Interviewer: The target is a YCII-related domain-containing protein from Duganella guangzhouensis: MTRVTFLARRSVMPTTKYVLFYKPDPAAFPKAGALFPSHVAHFSAFREQGRLISFGAFADLVGHGSMGIFPSKADAEEFVKNDPFVKEGIVATHEIREWTDSVG

The starting binder is a nanobody, numbered sequentially along its chain: QVQLQESGGGLVQAGGSLRLSCAASGSILIFNILGWYRQAPGKLRELVAAISRRGSTVYADSVKGRFTISRDNAKNTVYLQMNSLKAEDTAVYYCNAFRYIGLRLDLYWGQGTQVTVSS

Backbone model:
Amino acid sequence: MTRVTFLARRSVMPTTKYVLFYKPDPAAFPKAGALFPSHVAHFSAFREQGRLISFGAFADLVGHGSMGIFPSKADAEEFVKNDPFVKEGIVATHEIREWTDSVG
Amino acid sequence: QVQLQESGGGLVQAGGSLRLSCAASGSILIFNILGWYRQAPGKLRELVAAISRRGSTVYADSVKGRFTISRDNAKNTVYLQMNSLKAEDTAVYYCNAFRYIGLRLDLYWGQGTQVTVSS
Repeated sequence: MTRVTFLARRSVMPTTKYVLFYKPDPAAFPKAGALFPSHVAHFSAFREQGRLISFGAFADLVGHGSMGIFPSKADAEEFVKNDPFVKEGIVATHEIREWTDSVG
Repeated sequence: QVQLQESGGGLVQAGGSLRLSCAASGSILIFNILGWYRQAPGKLRELVAAISRRGSTVYADSVKGRFTISRDNAKNTVYLQMNSLKAEDTAVYYCNAFRYIGLRLDLYWGQGTQVTVSS
């Protein structure tokens, strides 16, 4: 029995995730209040279906926006496609980056 | 419940300056974004400038270099310094605050202050 075998098997299991970054358009913020419940319903449904790992806003919404973590690129892409905040221009631009999650 | 009150509007000659103030009834540190929007007759409300809690700013292209947004956290006040005013700047100016609380997004609006720029 070796120390490496014991530690390596139970510590971490790296996975590939996909991080969606949203950059908001503050000019569209007058619409955000009315649309927010549908945005919540959207990410809540993805979460419940196991298609969204985490979603939230940075403290500096103007400079840094918001982000979500997804188990697949297809889930991130479908999330963007159907998000009321994207459809109605609350989100100005988005970017999806492949991310190696070192801990699992 | 936070209230926002604008002041400093009025009649000014083209090329002149005005300073708008937006006084909050409570701490402005709770807001993620504070901003100024304007609405001219027959037009949609449009962004003029916004400032984050961390100090990041954004300006509409039409006002860049002429207008400056700032905040004074101790006075719970947001300012819009407007220089080199043009007739097309004539509008009602509204202060706005945005607060995100996980599953709730709160938007606060002032009642507006009229800015009129004459030739």

Where do they meet?

Designer: The binder's CDR2 hydrogen-bonds to target Asp60, while CDR1 rests on target Phe29, Leu61 and Val62. CDR3 reaches the target's helical Phe36 and Phe43, and framework residues cover target Pro26 and Pro30. All structures and outcomes here are computed, not measured.

Interviewer: Which way does affinity move with binder replacements Val58 to Thr and Leu103 to Trp?

Designer: Downward, in the prediction. Val58 lies against target Pro26 and Val62, and Leu103 against target Phe43. Added polarity or bulk may disturb these nonpolar contacts, but the variant has no reliable pose.

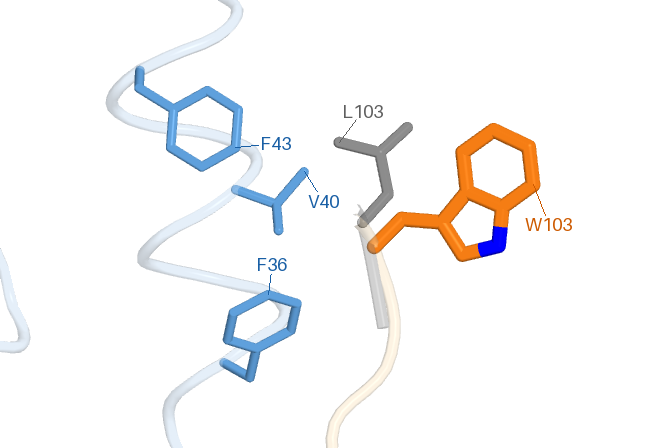
Leu103 to Trp, with the old side chain gray, the new one orange, and target Phe36, Val40 and Phe43 blue. Throughout, dashed lines are the polar contacts of just the one model drawn; some don't hold up in repeat predictions, and the text doesn't count them.

Interviewer: Do Ser56 to Gln and Tyr100 to Phe leave affinity intact?

Designer: No, predicted affinity drops sharply. Ser56 hydrogen-bonds to target Asp60, and Tyr100 meets target Phe36 and Ala57. Glutamine may be too long for that bond, but the new arrangement is uncertain and either replacement could be responsible.

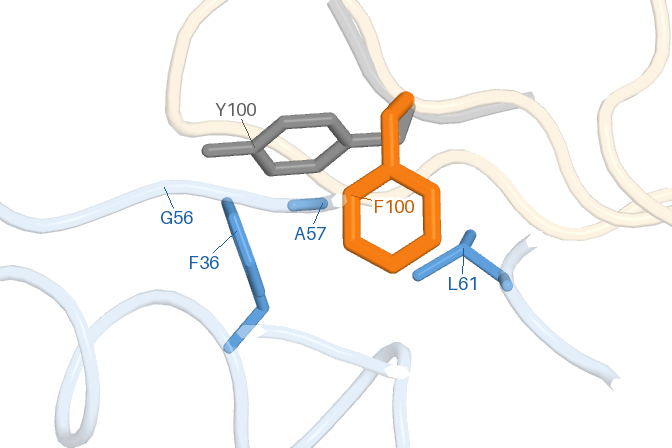
Tyr100 to Phe, overlaid on the earlier pose, with target Phe36, Ala57 and Leu61.

Interviewer: Would ordering Ser52 to Leu with Leu105 to Trp give me a better binder?

Designer: No, a far worse one is predicted. Leucine cannot keep Ser52's hydrogen bond to target Asp60, and tryptophan may crowd target Ala32 and Phe36, where Leu105 sits. Without a dependable pose, both explanations are tentative.

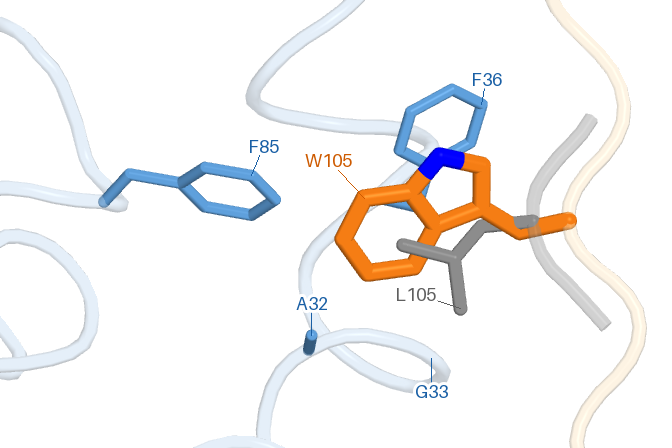
Leu105 to Trp beside target Ala32, Gly33, Phe36 and Phe85.

Interviewer: Is binding enhanced by Leu103 to Asp?

Designer: No, it is predicted to diminish. The variant cannot be placed confidently, but a charged carboxylate is probably a poor substitute for leucine against the ring of target Phe43.

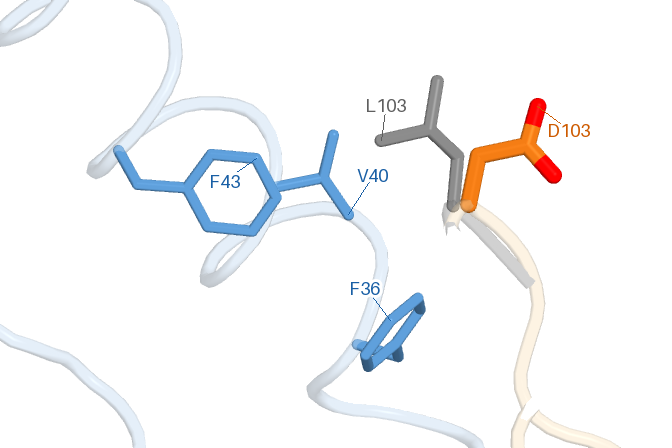
Leu103 to Asp near target Phe36, Val40 and Phe43.

Interviewer: Is Arg54 to Lys with Gly102 to Ile worth it?

Designer: Probably not; binding is predicted to fall steeply. Arg54 lies against target Asp60, and Gly102 grazes target Phe36. Lysine keeps the charge, while isoleucine may restrict CDR3's backbone, but no trustworthy pose clarifies the cause.

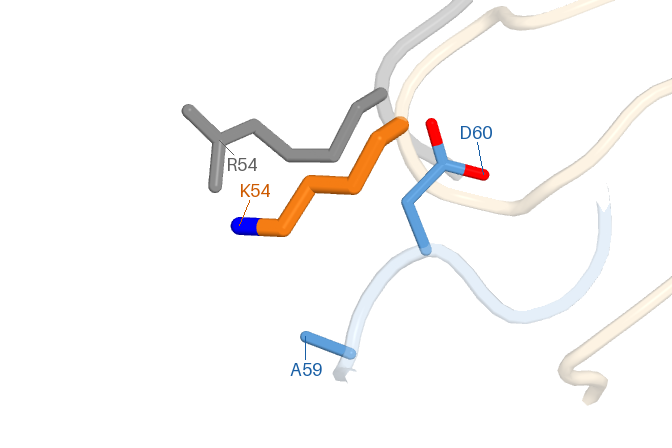
Arg54 to Lys beside target Ala59 and Asp60.

Interviewer: In the model, does Leu105 to Phe tighten or loosen the complex?

Designer: It loosens the modelled complex greatly. In this design, a rigid ring may not fit where leucine meets target Ala32 and Phe36, though its placement is unresolved.

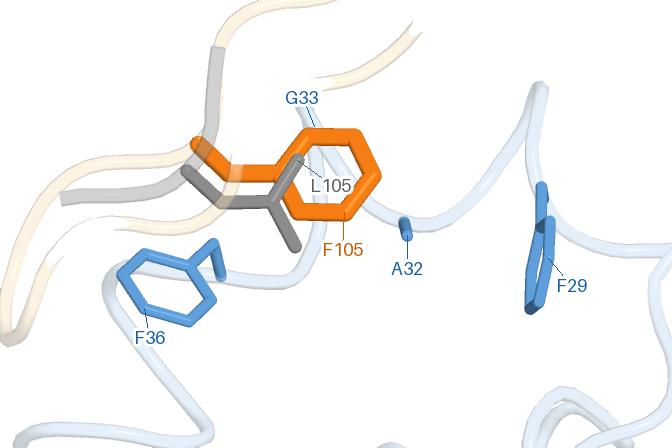
Leu105 to Phe with target Phe29, Ala32, Gly33 and Phe36.

Interviewer: Which way does affinity move with Leu105 to Tyr?

Designer: Far downward, as computed, again without a reliable pose. Tyrosine brings a ring and a polar hydroxyl, either of which might disrupt packing on target Ala32 and Phe36. The starting design remains the running best.

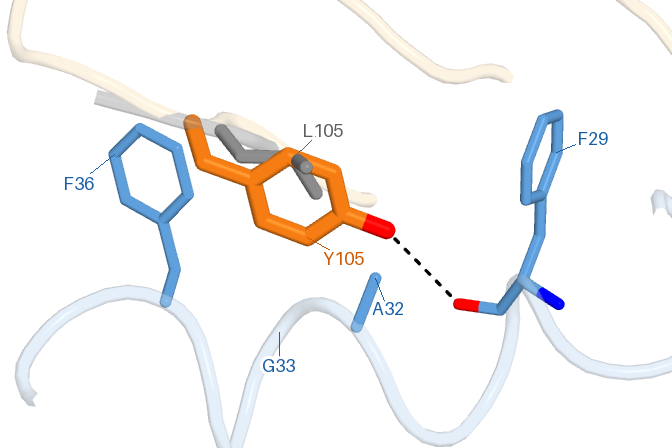
Leu105 to Tyr with target Phe29, Ala32, Gly33 and Phe36.

Interviewer: Do Ile33 to Val and Arg54 to Leu leave affinity intact?

Designer: Predicted affinity actually increases greatly, making this the running best. Val33 keeps isoleucine's contacts with target Phe29, Leu61 and Val62. Leu54 retains target Asp60 and adds Ala59, while binder Ser56 gains target Val62. Packing may matter more than positive charge at position 54, but this round cannot apportion credit.

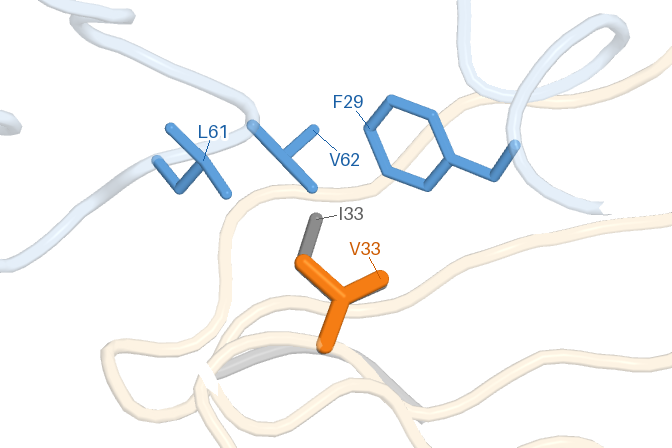
Ile33 to Val among target Phe29, Leu61 and Val62.

Interviewer: Would ordering Leu105 to Thr improve on that?

Designer: No, a worse binder is expected. Threonine still touches target Phe36, but binder Phe98 loses target Phe29. A smaller, more polar side chain may support CDR3 less well.

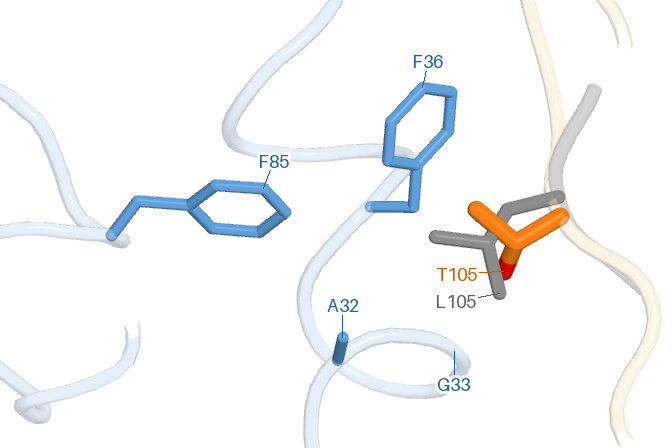
Leu105 to Thr near target Ala32, Gly33, Phe36 and Phe85.

Interviewer: Is binding enhanced by Ser56 to Thr?

Designer: Yes, predicted binding improves, and Thr56 joins the running best. It preserves the hydrogen bond to target Asp60 and the contact with Val62, and adds target Gly63. The extra methyl plausibly fills space while the hydroxyl keeps its partner.

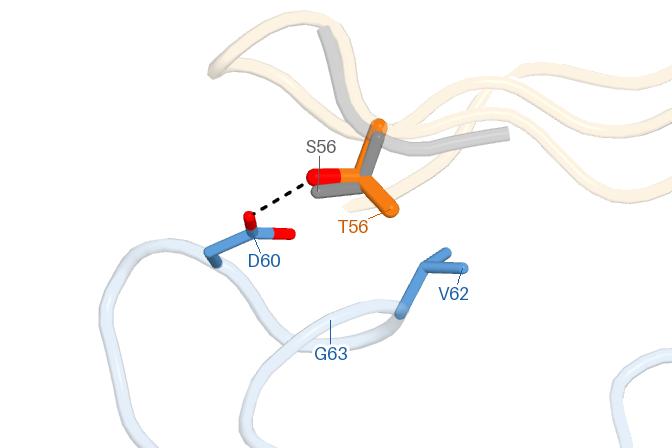
Ser56 to Thr beside target Asp60, Val62 and Gly63.

Interviewer: What about Ser52 to Ile, Thr56 to Leu and Arg104 to Tyr? Worth it?

Designer: Probably not; a large loss is predicted. Both hydroxyls that bond to target Asp60 disappear, which seems a likelier cause than changing Arg104, which only brushes target Phe36. The variant's own contacts are uncertain.

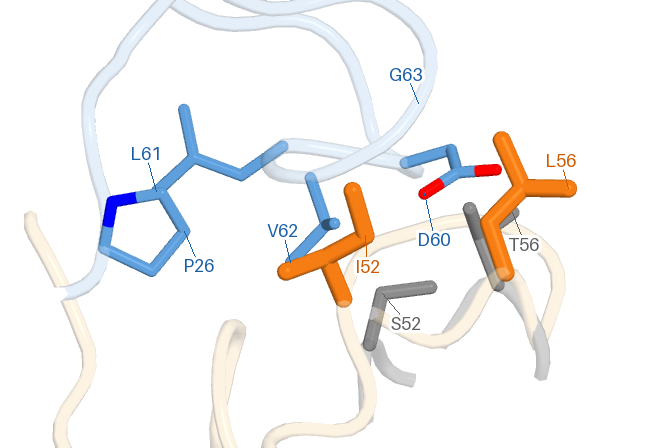
Ser52 to Ile and Thr56 to Leu, overlaid on the earlier pose, with target Asp60, Val62 and Gly63.

Interviewer: Do Tyr100 to Ile, Leu105 to Phe and Leu107 to Gln tighten or loosen the complex?

Designer: They tighten the modelled complex, and all three carry forward. Phe105 adds target Gly33 to leucine's contacts with Ala32 and Phe36. Gln107 stays against target Pro30 and gains a hydrogen bond to its backbone. Ile100 gives up tyrosine's packing on target Phe36 and Ala57, only skimming Phe36 and Leu61. Binder Leu103 gains target Val40, while binder Asn32 loses target Leu61.

Phe105 alone fares badly in the starting design, so context seems to matter. Shrinking residue 100 may make room for the ring, but no variant isolates that.

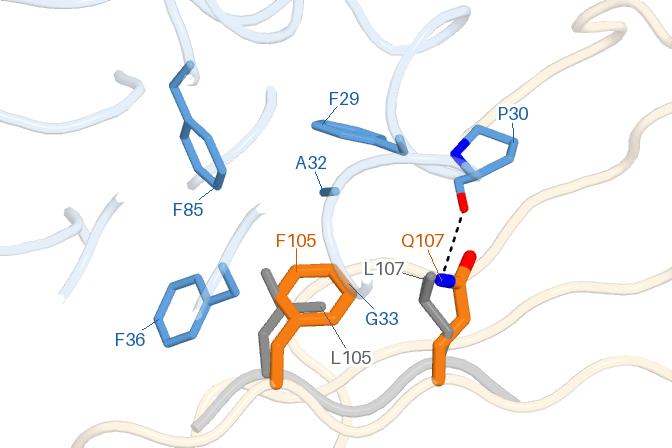
Leu105 to Phe and Leu107 to Gln with target Pro30, Ala32, Gly33 and Phe36.

Interviewer: Which way does affinity move with Ile51 to Met, Leu103 to Phe and Gln107 to Tyr?

Designer: Downward, by prediction. Residue 51 still grazes target Val62, and Phe103 keeps target Val40 and Phe43. Tyr107 extends backbone hydrogen bonding across target Phe29 through Gly33, and binder Ile100 settles onto target Phe36. These contacts do not explain the loss.

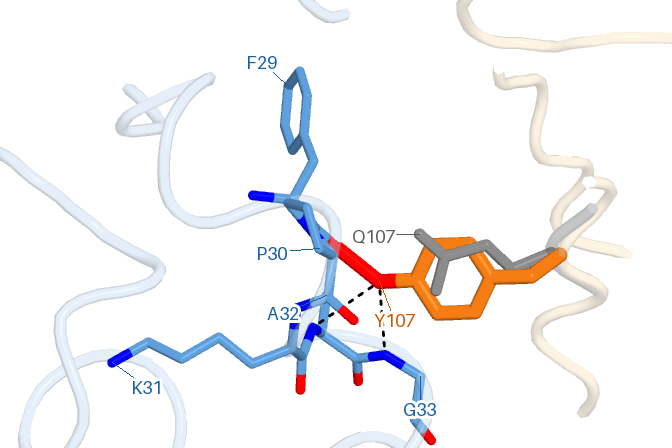
Gln107 to Tyr alongside target Phe29 through Gly33.

Interviewer: Does Ile51 to Leu leave affinity intact?

Designer: Yes, predicted affinity is about the same. Both side chains hardly reach target Val62, so the swap probably matters little to the interface. The running best keeps Ile51.

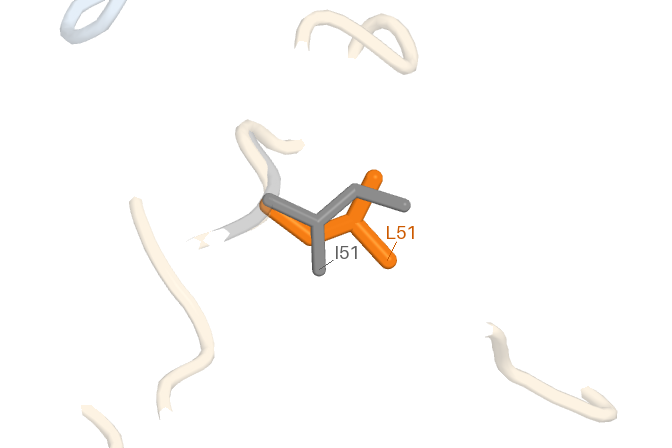
Ile51 to Leu, with no target residue close enough to draw.

Interviewer: Would ordering Phe98 to Asn give me a better binder?

Designer: No, a roughly equivalent one is predicted, so Phe98 stays. Its packing on target Phe29 and Leu61 dwindles to a faint touch of Phe29. Meanwhile, binder Gln107 trades its backbone hydrogen bond to target Pro30 for bonds to Phe29 and Gly33, perhaps compensating.

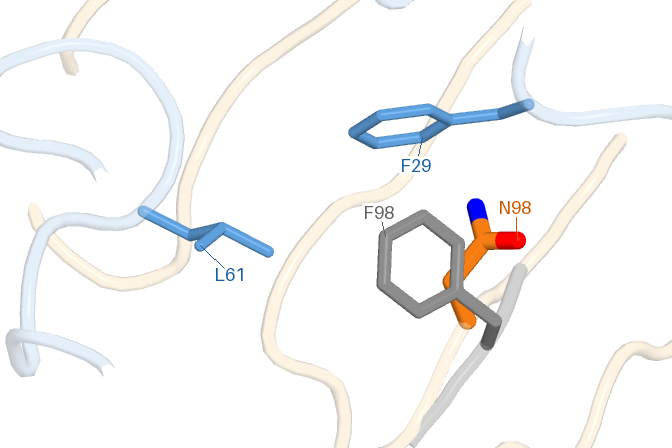
Phe98 to Asn near target Phe29 and Leu61.

Interviewer: Is binding enhanced by Ser52 to Lys with Thr56 to Leu?

Designer: No, predicted binding is greatly diminished, and no credible pose emerges. Both hydroxyl partners of target Asp60 are gone. Lysine offers a complementary charge but may be too long for serine's place.

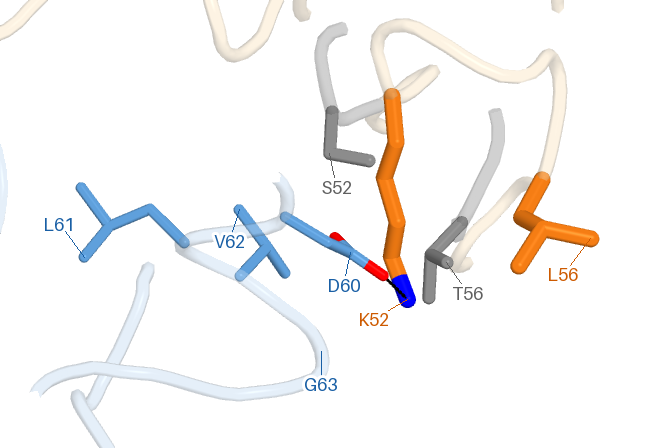
Ser52 to Lys and Thr56 to Leu with target Asp60 through Gly63.

Interviewer: Which design is best overall?

Designer: The one carrying Ile33 to Val, Arg54 to Leu, Ser56 to Thr, Tyr100 to Ile, Leu105 to Phe and Leu107 to Gln. It is predicted to bind far better than the start, with a confidently modelled interface.

Its sequence is: QVQLQESGGGLVQAGGSLRLSCAASGSILIFNVLGWYRQAPGKLRELVAAISRLGTTVYADSVKGRFTISRDNAKNTVYLQMNSLKAEDTAVYYCNAFRIIGLRFDQYWGQGTQVTVSS

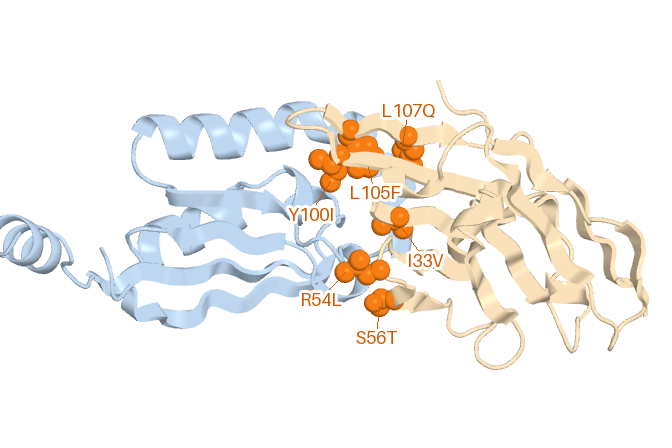
The final complex, with the target pale blue, the binder pale orange and side chains differing from the start as orange spheres.

Interviewer: What does this target want from a binder?

Designer: The predictions favor small hydroxyl side chains around target Asp60: serine at binder position 52 and threonine at 56. Nonpolar packing surrounds them, with binder Val33 on target Phe29, Leu61 and Val62, binder Leu54 on target Ala59, and binder Val58 on target Pro26 and Val62.

Along the helical surface, they favor binder Leu103 against target Val40 and Phe43. Binder Phe105 suits target Ala32, Gly33 and Phe36 in the design that also has Ile100 and the backbone-bonding Gln107. Framework Tyr37, Leu47 and Trp109 cover the patch around target Pro26 and Pro30, though they are never varied. Binder position 51 tolerates leucine, and 98 asparagine.

The predictions argue against aspartate at 103, threonine at 105, or a ring at 105 in the otherwise unchanged starting design. They also discourage removing the hydroxyls at 52 and 56, although that evidence comes entirely from combined replacements.